# Varying a nanobody against replication factor A protein 3

The target was replication factor A protein 3 from Sordariomycetes fungi, the small subunit of a complex that binds single-stranded DNA.

Target sequence: MEPISTPRVSGRYIESYINKNVMIVGKVIQVRGTEALIDADGQISINLTAQEHLTPGNACQIIGKVNTDLSIKVLTSKDLGDNVDYNVVQSVVDATQQYREMFVFDN

Starting nanobody: QWQLVESGGGLVQAGGSLRLSCTASGFTVSEVSMGWYRQTAGNEREWVAFIGRNGSTDYADSVKGRFTISRDNAKNTVYLQMNSLKPEDTAVYYCAAFSSRKGKKSWGQGTPVTVSS

The two are predicted to dock like this:
Amino acid sequence: MEPISTPRVSGRYIESYINKNVMIVGKVIQVRGTEALIDADGQISINLTAQEHLTPGNACQIIGKVNTDLSIKVLTSKDLGDNVDYNVVQSVVDATQQYREMFVFDN
Amino acid sequence: QWQLVESGGGLVQAGGSLRLSCTASGFTVSEVSMGWYRQTAGNEREWVAFIGRNGSTDYADSVKGRFTISRDNAKNTVYLQMNSLKPEDTAVYYCAAFSSRKGKKSWGQGTPVTVSS
Repeated sequence: MEPISTPRVSGRYIESYINKNVMIVGKVIQVRGTEALIDADGQISINLTAQEHLTPGNACQIIGKVNTDLSIKVLTSKDLGDNVDYNVVQSVVDATQQYREMFVFDN
Repeated sequence: QWQLVESGGGLVQAGGSLRLSCTASGFTVSEVSMGWYRQTAGNEREWVAFIGRNGSTDYADSVKGRFTISRDNAKNTVYLQMNSLKPEDTAVYYCAAFSSRKGKKSWGQGTPVTVSS
């Protein structure tokens, strides 16, 4: 089974993924032109294209590439609605990051 | 207010070394991600090096193996050790700080580096 997957991140992990594609779930705080701000254990700027439709107050899933300033250039987005438990989201992220550290960096 | 002051730039012969310093005020360097960038006349600013809060580092391909970013929390300072310098490393070098927690960015005013052949 190939290990190619888009790692799940949040604000506490994002700096380990500069120049890499990630998946992040967070609450849309604001949308201004081609930029959105989301809360995902930290405030993350999302560089949008004309194709994304994000709703302030809702959760979103972003797949994108992390820039060296910790913003994310969007590849795809999905609106997750307003009934997302962000503590569960963060717990899943933490669990997947601990699994990755246990097996990837054991040298 | 976040402020960053670079120092340590100058004129150096090809093959030589320089250490740049970036001293922060208004925030603690261990609580943010830091980076070095460089810019030549007429070109866009180019990313050089990155250090995260957890100490993770990454480098542009053009400097890997020659440049090292590091952090001294006691002095609230980030360094760029530049070894085996080439004329194409000639640029103004900028320090930057980024916080995902606060959604904030800050830039220094730059320190010029000239590498003579």

Residues are numbered sequentially along each chain, not by an antibody scheme. The target's site comprised helical Ile14 and Glu15, strand residues Asn19, Gln43, Ile44 and Leu70, and loop residues Gly11, Arg12, Ile18, Gly42, Thr68 and Asp69.

All structures and binding outcomes here were computed, and none was measured. Each step mutated the best nanobody so far, called the reference, and was compared with it.

## 1. G52M and R53A

In the binder's CDR2 loop, Gly52 grazed target Glu15, while Arg53 engaged it through packing, a salt bridge and a backbone hydrogen bond. Together, G52M and R53A were predicted to weaken binding greatly. No reliable pose emerged; crowding by methionine, loss of the charge pair, or both could be responsible.

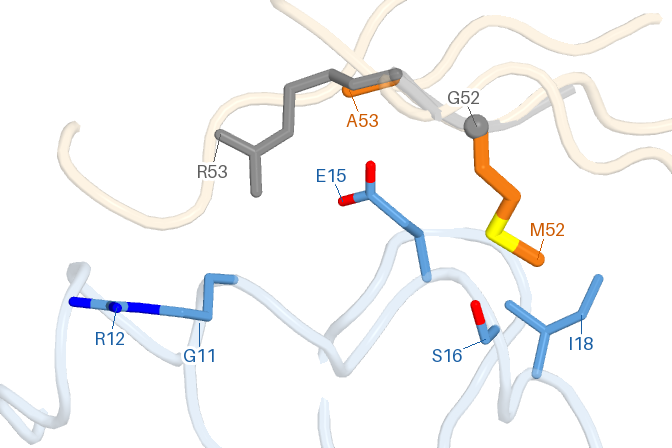
G52M and R53A overlaid on the reference pose near target Glu15 and Ile18, with old side chains gray, new ones orange and target residues blue. In every panel, a dashed line is a polar contact in that particular model; the text goes by what most predictions agree on, which may be fewer bonds.

## 2. F50N and D58W

F50N and D58W also altered CDR2, where Phe50 rested against target Glu15, Ile18 and Leu70, and Asp58 against Ile18. The variant was far inferior by the score and could not be placed with confidence. Polar asparagine probably replaced the ring poorly, though bulky tryptophan may have contributed.

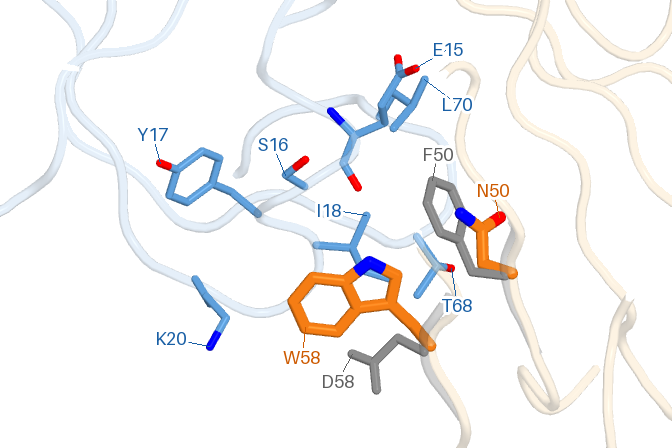
F50N and D58W overlaid on the reference pose near target Glu15, Ile18 and Leu70.

## 3. S33G

S33G removed a CDR1 side chain that lightly brushed target Glu15 and Leu70. It was expected to reduce affinity sharply, and the binding mode became uncertain. Such faint contacts do not explain the loss, but glycine may have loosened the backbone.

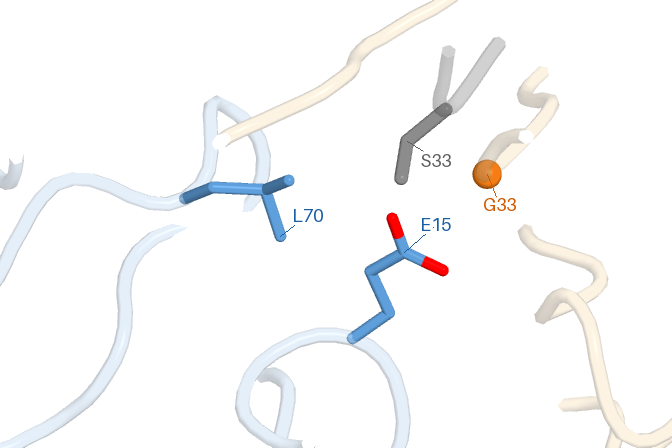
S33G beside target Glu15 and Leu70.

## 4. G52E

G52E placed an acid where the binder's glycine had just reached target Glu15. The mutation was predicted to be strongly deleterious. No dependable structure resulted, but crowding and repulsion between the glutamates are plausible causes.

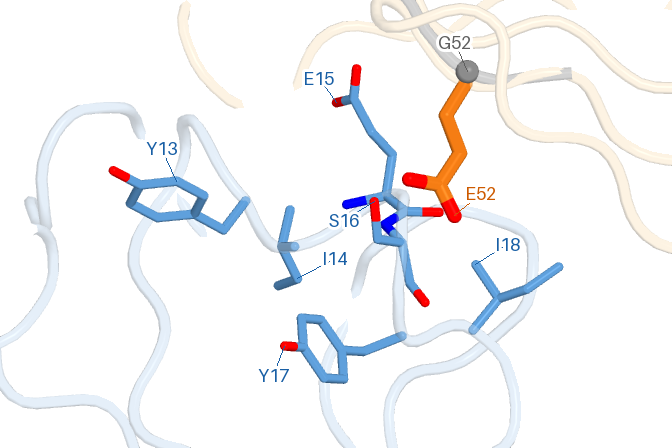
G52E overlaid on the reference pose near target Ile14, Glu15 and Ile18.

## 5. F50P and R101S

F50P removed the ring lying against target Glu15, Ile18 and Leu70, while R101S shortened a CDR3 residue that skimmed target Gly42 and Gln43. This pair was predicted to diminish binding severely, leaving the pose unresolved. Proline could have cost packing and distorted the backbone, although its effect was not isolated.

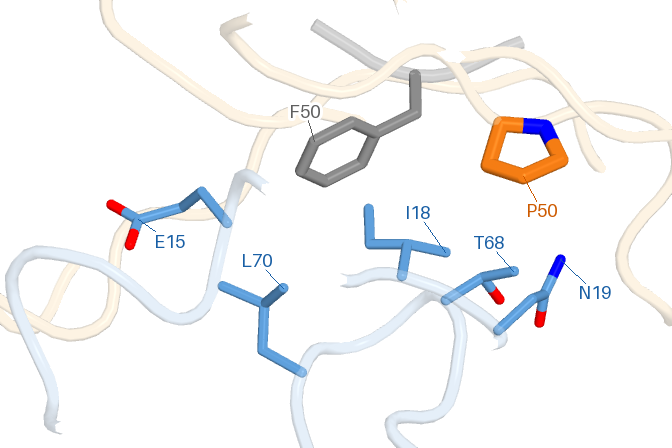
F50P among target Glu15, Ile18 and Leu70.

## 6. G52A and D58E

G52A added a methyl group where glycine grazed target Glu15, and D58E lengthened the acid resting on target Ile18. The combination was predicted to boost binding and became the reference.

Binder Ala52 now packed against Glu15, Glu58 kept the Ile18 contact, and Arg53 gained a hydrogen bond to the backbone of target Arg12. Alanine may have filled a gap too small for methionine or glutamate, but neither mutation was tested alone.

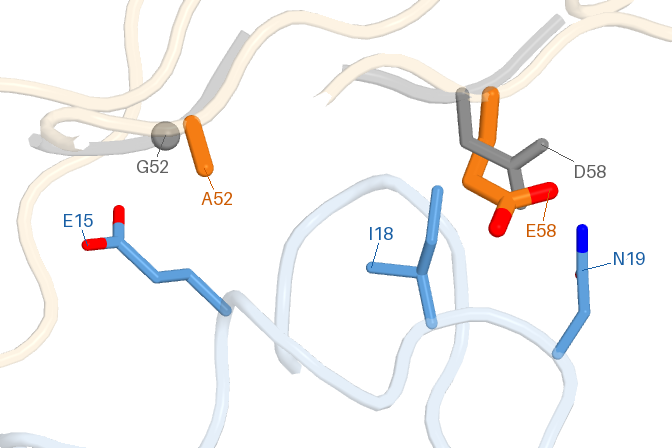
G52A and D58E with target Glu15, Ile18 and Asn19.

## 7. F98L

In CDR3, Phe98 lay against target Asp69 and Leu70. F98L, which kept the position hydrophobic, was predicted to weaken binding greatly. With no trustworthy pose, one can only infer that leucine lacked the ring's reach or flat face.

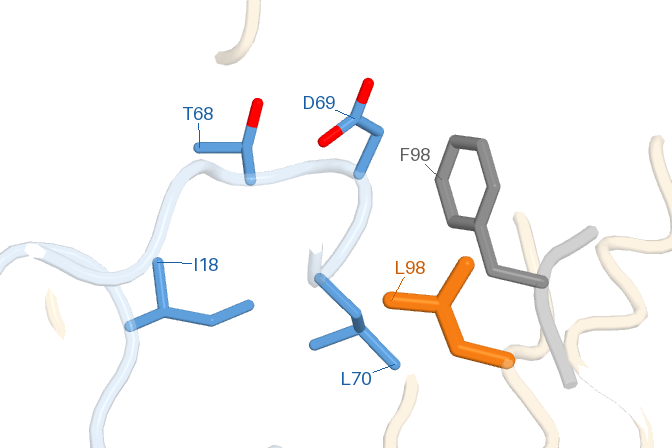
F98L near target Asp69 and Leu70.

## 8. S33G

S33G was applied to the current reference, in which Ser33 hydrogen-bonded to target Glu15. The variant was again far inferior by the score, with no settled pose. Losses in both backgrounds suggest that this position needed a side chain, perhaps for packing or backbone restraint.

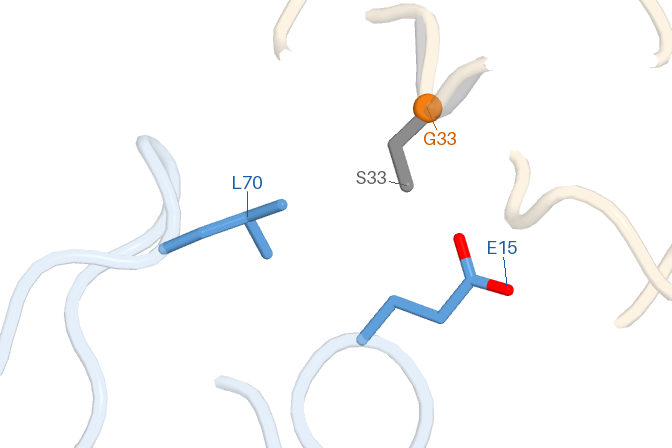
S33G overlaid on the reference pose beside target Glu15 and Leu70.

## 9. F98I and K105V

F98I replaced the ring contacting target Asp69 and Leu70, and K105V replaced a CDR3 lysine that lay against Asp69 and formed a salt bridge with it. They were expected to reduce affinity steeply. The complex could not be modelled reliably, possibly because aromatic packing and charge pairing vanished from the same patch.

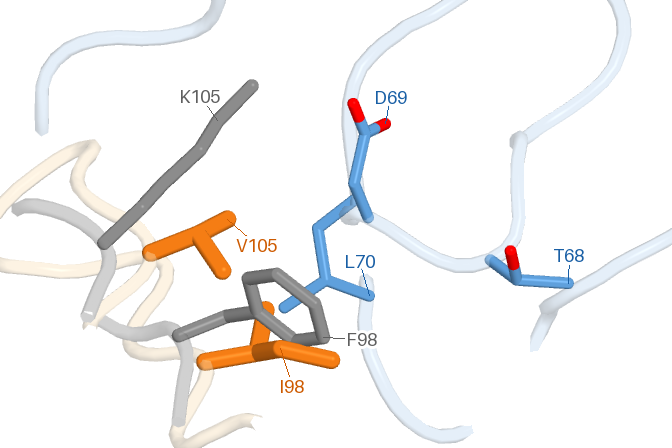
F98I and K105V facing target Thr68, Asp69 and Leu70.

## 10. R53L

Binder Arg53 hydrogen-bonded to the backbone of target Arg12, in addition to its packing, salt bridge and backbone hydrogen bond with Glu15. R53L alone was predicted to be highly deleterious and gave no credible pose. Leucine offers neither charge nor side-chain hydrogen bonds, which probably mattered here.

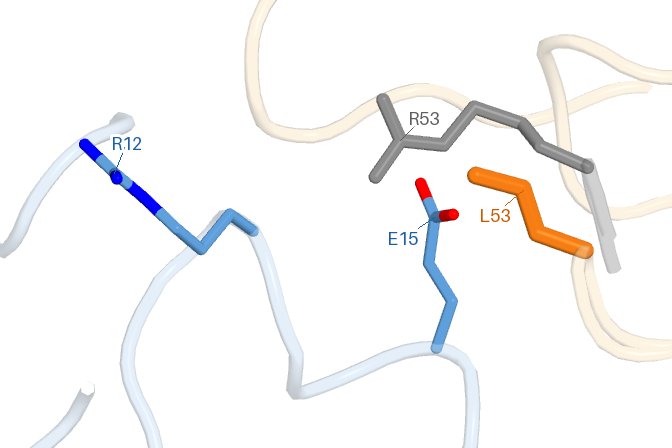
R53L next to target Arg12 and Glu15.

## 11. S33A and F98I

S33A removed the hydroxyl of the serine bonded to target Glu15, while F98I removed the ring against target Asp69 and Leu70. The pair was predicted to diminish binding greatly, and its placement was uncertain. Given step 7, losing the ring seems the likelier cause.

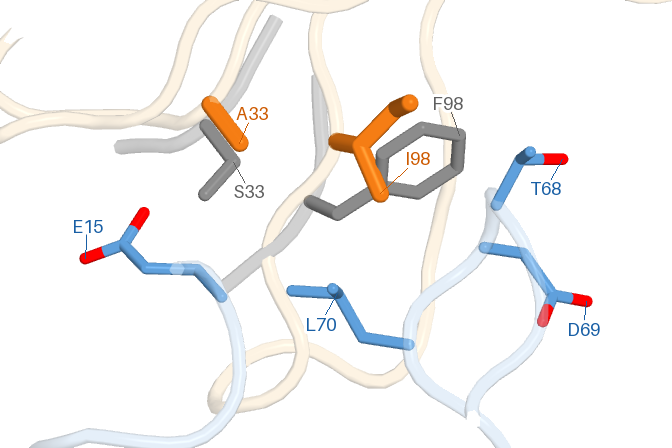
S33A and F98I with target Glu15, Asp69 and Leu70.

## 12. R101N and K105R

Binder Arg101 formed a salt bridge with target Asp41 but sat near the like charge of target Arg12; binder Lys105 paired with Asp69. With R101N and K105R, the design was far inferior by the score and lacked a convincing pose. Losing the Asp41 bridge may have outweighed any relief from repulsion, or arginine may have fitted poorly at 105.

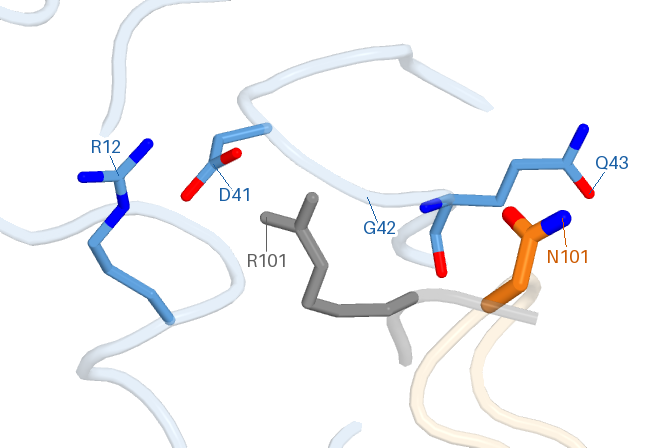
R101N overlaid on the reference pose near target Arg12 and Asp41.

## 13. S33A and S100I

Binder Ser33 hydrogen-bonded to target Glu15. In CDR3, Ser100 bonded to the backbone of target Gly11 and, backbone to backbone, with Gln43. S33A and S100I together were predicted to strengthen binding, and both were carried forward.

Ala33 packed against Glu15. Ile100 kept the Gln43 bond and nestled among target Gly11, Ile14, Gly42, Ile44 and Leu70, while binder Arg53 lost its bond to Arg12. Filling this largely nonpolar patch plausibly outweighed the lost hydrogen bonds, though alanine may share the credit.

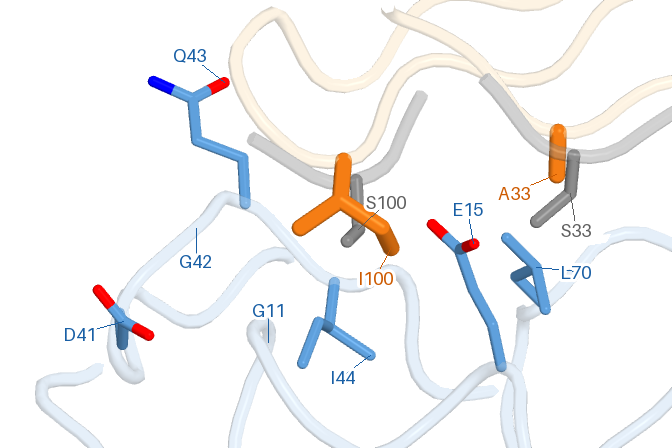
S33A and S100I among target Gly11, Glu15, Gln43, Ile44 and Leu70.

## 14. F98Y

F98Y added a hydroxyl to the ring resting on target Asp69 and Leu70. It was expected to reduce affinity substantially. Tyr98 retained those contacts, but binder Ile100 lost its packing against target Gly11 and Ile14, suggesting that accommodating the hydroxyl shifted CDR3.

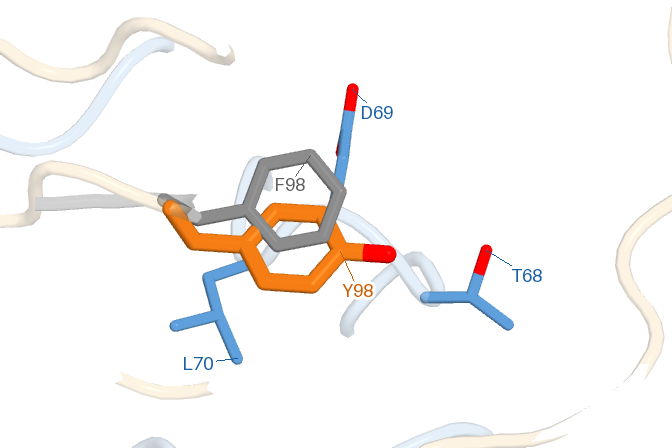
F98Y beside target Thr68, Asp69 and Leu70.

## 15. F50Y and R53K

Binder Phe50 contacted target Glu15, Ile18 and Leu70, while Arg53 held Glu15 and now bonded to the backbone of target Gly11. F50Y and R53K preserved ring and charge, and were predicted to weaken binding severely. No firm pose emerged to show why. The hydroxyl may have suited the nonpolar surface poorly, or lysine may have missed arginine's bonding geometry.

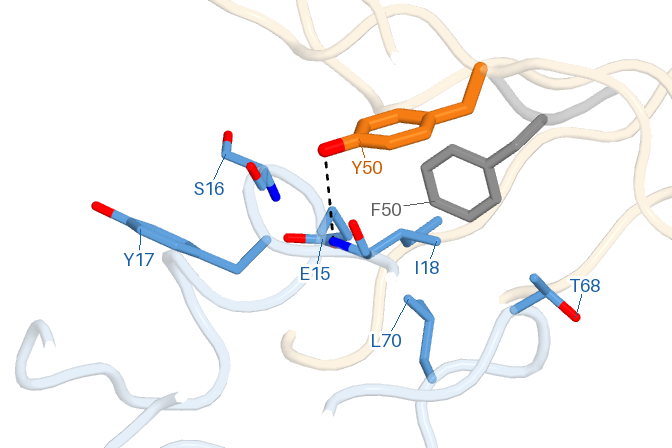
F50Y near target Glu15, Ile18 and Leu70.

## 16. F98H

F98H exchanged the phenyl ring against target Asp69 and Leu70 for an imidazole. The mutation was predicted to be strongly deleterious, leaving the new contacts unknown. A smaller, more polar ring probably covered Leu70 less well.

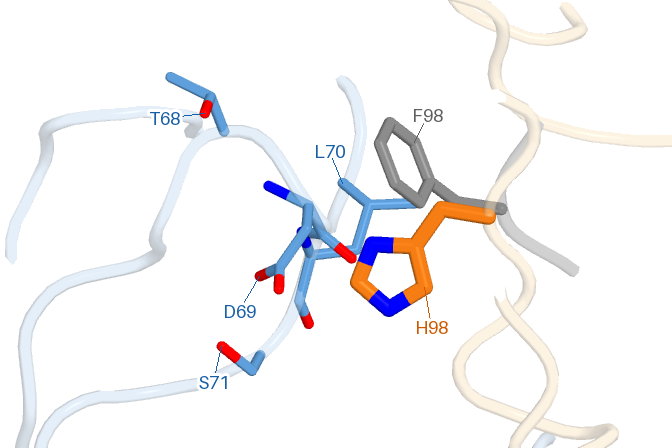
F98H overlaid on the reference pose near target Asp69 and Leu70.

## 17. I100V

I100V trimmed a carbon from the side chain touching target Gly11, Ile14, Gly42, Ile44 and Leu70. It was expected to enhance affinity and became the reference. Val100 kept the same partners and the backbone bond with Gln43, so the contacts do not explain the gain. Valine may simply have fitted with less strain.

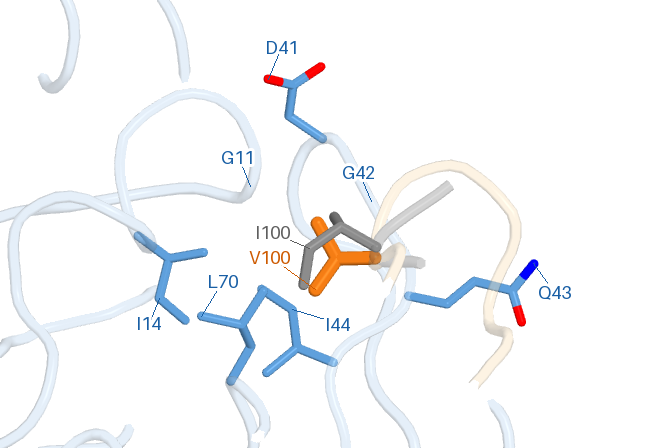
I100V among target Gly11, Ile14, Gly42, Ile44 and Leu70.

## The resulting design and the target's preferences

The best design overall came from step 17. It differed from the start by S33A, G52A, D58E and S100V, and was far superior to it by the score.

Final nanobody: QWQLVESGGGLVQAGGSLRLSCTASGFTVSEVAMGWYRQTAGNEREWVAFIARNGSTEYADSVKGRFTISRDNAKNTVYLQMNSLKPEDTAVYYCAAFSVRKGKKSWGQGTPVTVSS

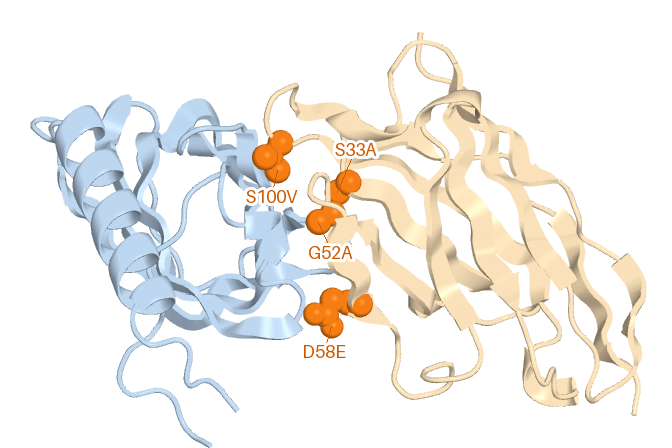
The final complex, with the target pale blue, the binder pale orange and side chains that differ from the start as orange spheres.

The predictions favored a hydrophobic core on the binder: Phe50 against target Ile18 and Leu70, Phe98 against Asp69 and Leu70, and a branched nonpolar residue at 100, preferably valine, against Ile14 and Ile44. Around it, binder Arg53 and Lys105 paired with target Glu15 and Asp69, respectively. Alanines at binder positions 33 and 52 and glutamate at 58 were favored, though only tested within pairs. Framework Tyr37 hydrogen-bonded to target Thr68, and Trp47 covered Ile18 and Thr68; neither was varied.

On the binder, the predictions argued against glycine at 33, long side chains at 52, leucine at 53 and every tested replacement of Phe98, even tyrosine. Changes at Phe50, Arg101 and Lys105 also fared poorly, but always alongside another mutation. Overall, the predictions favored keeping the aromatic rings and salt bridges while filling nearby gaps with small nonpolar side chains.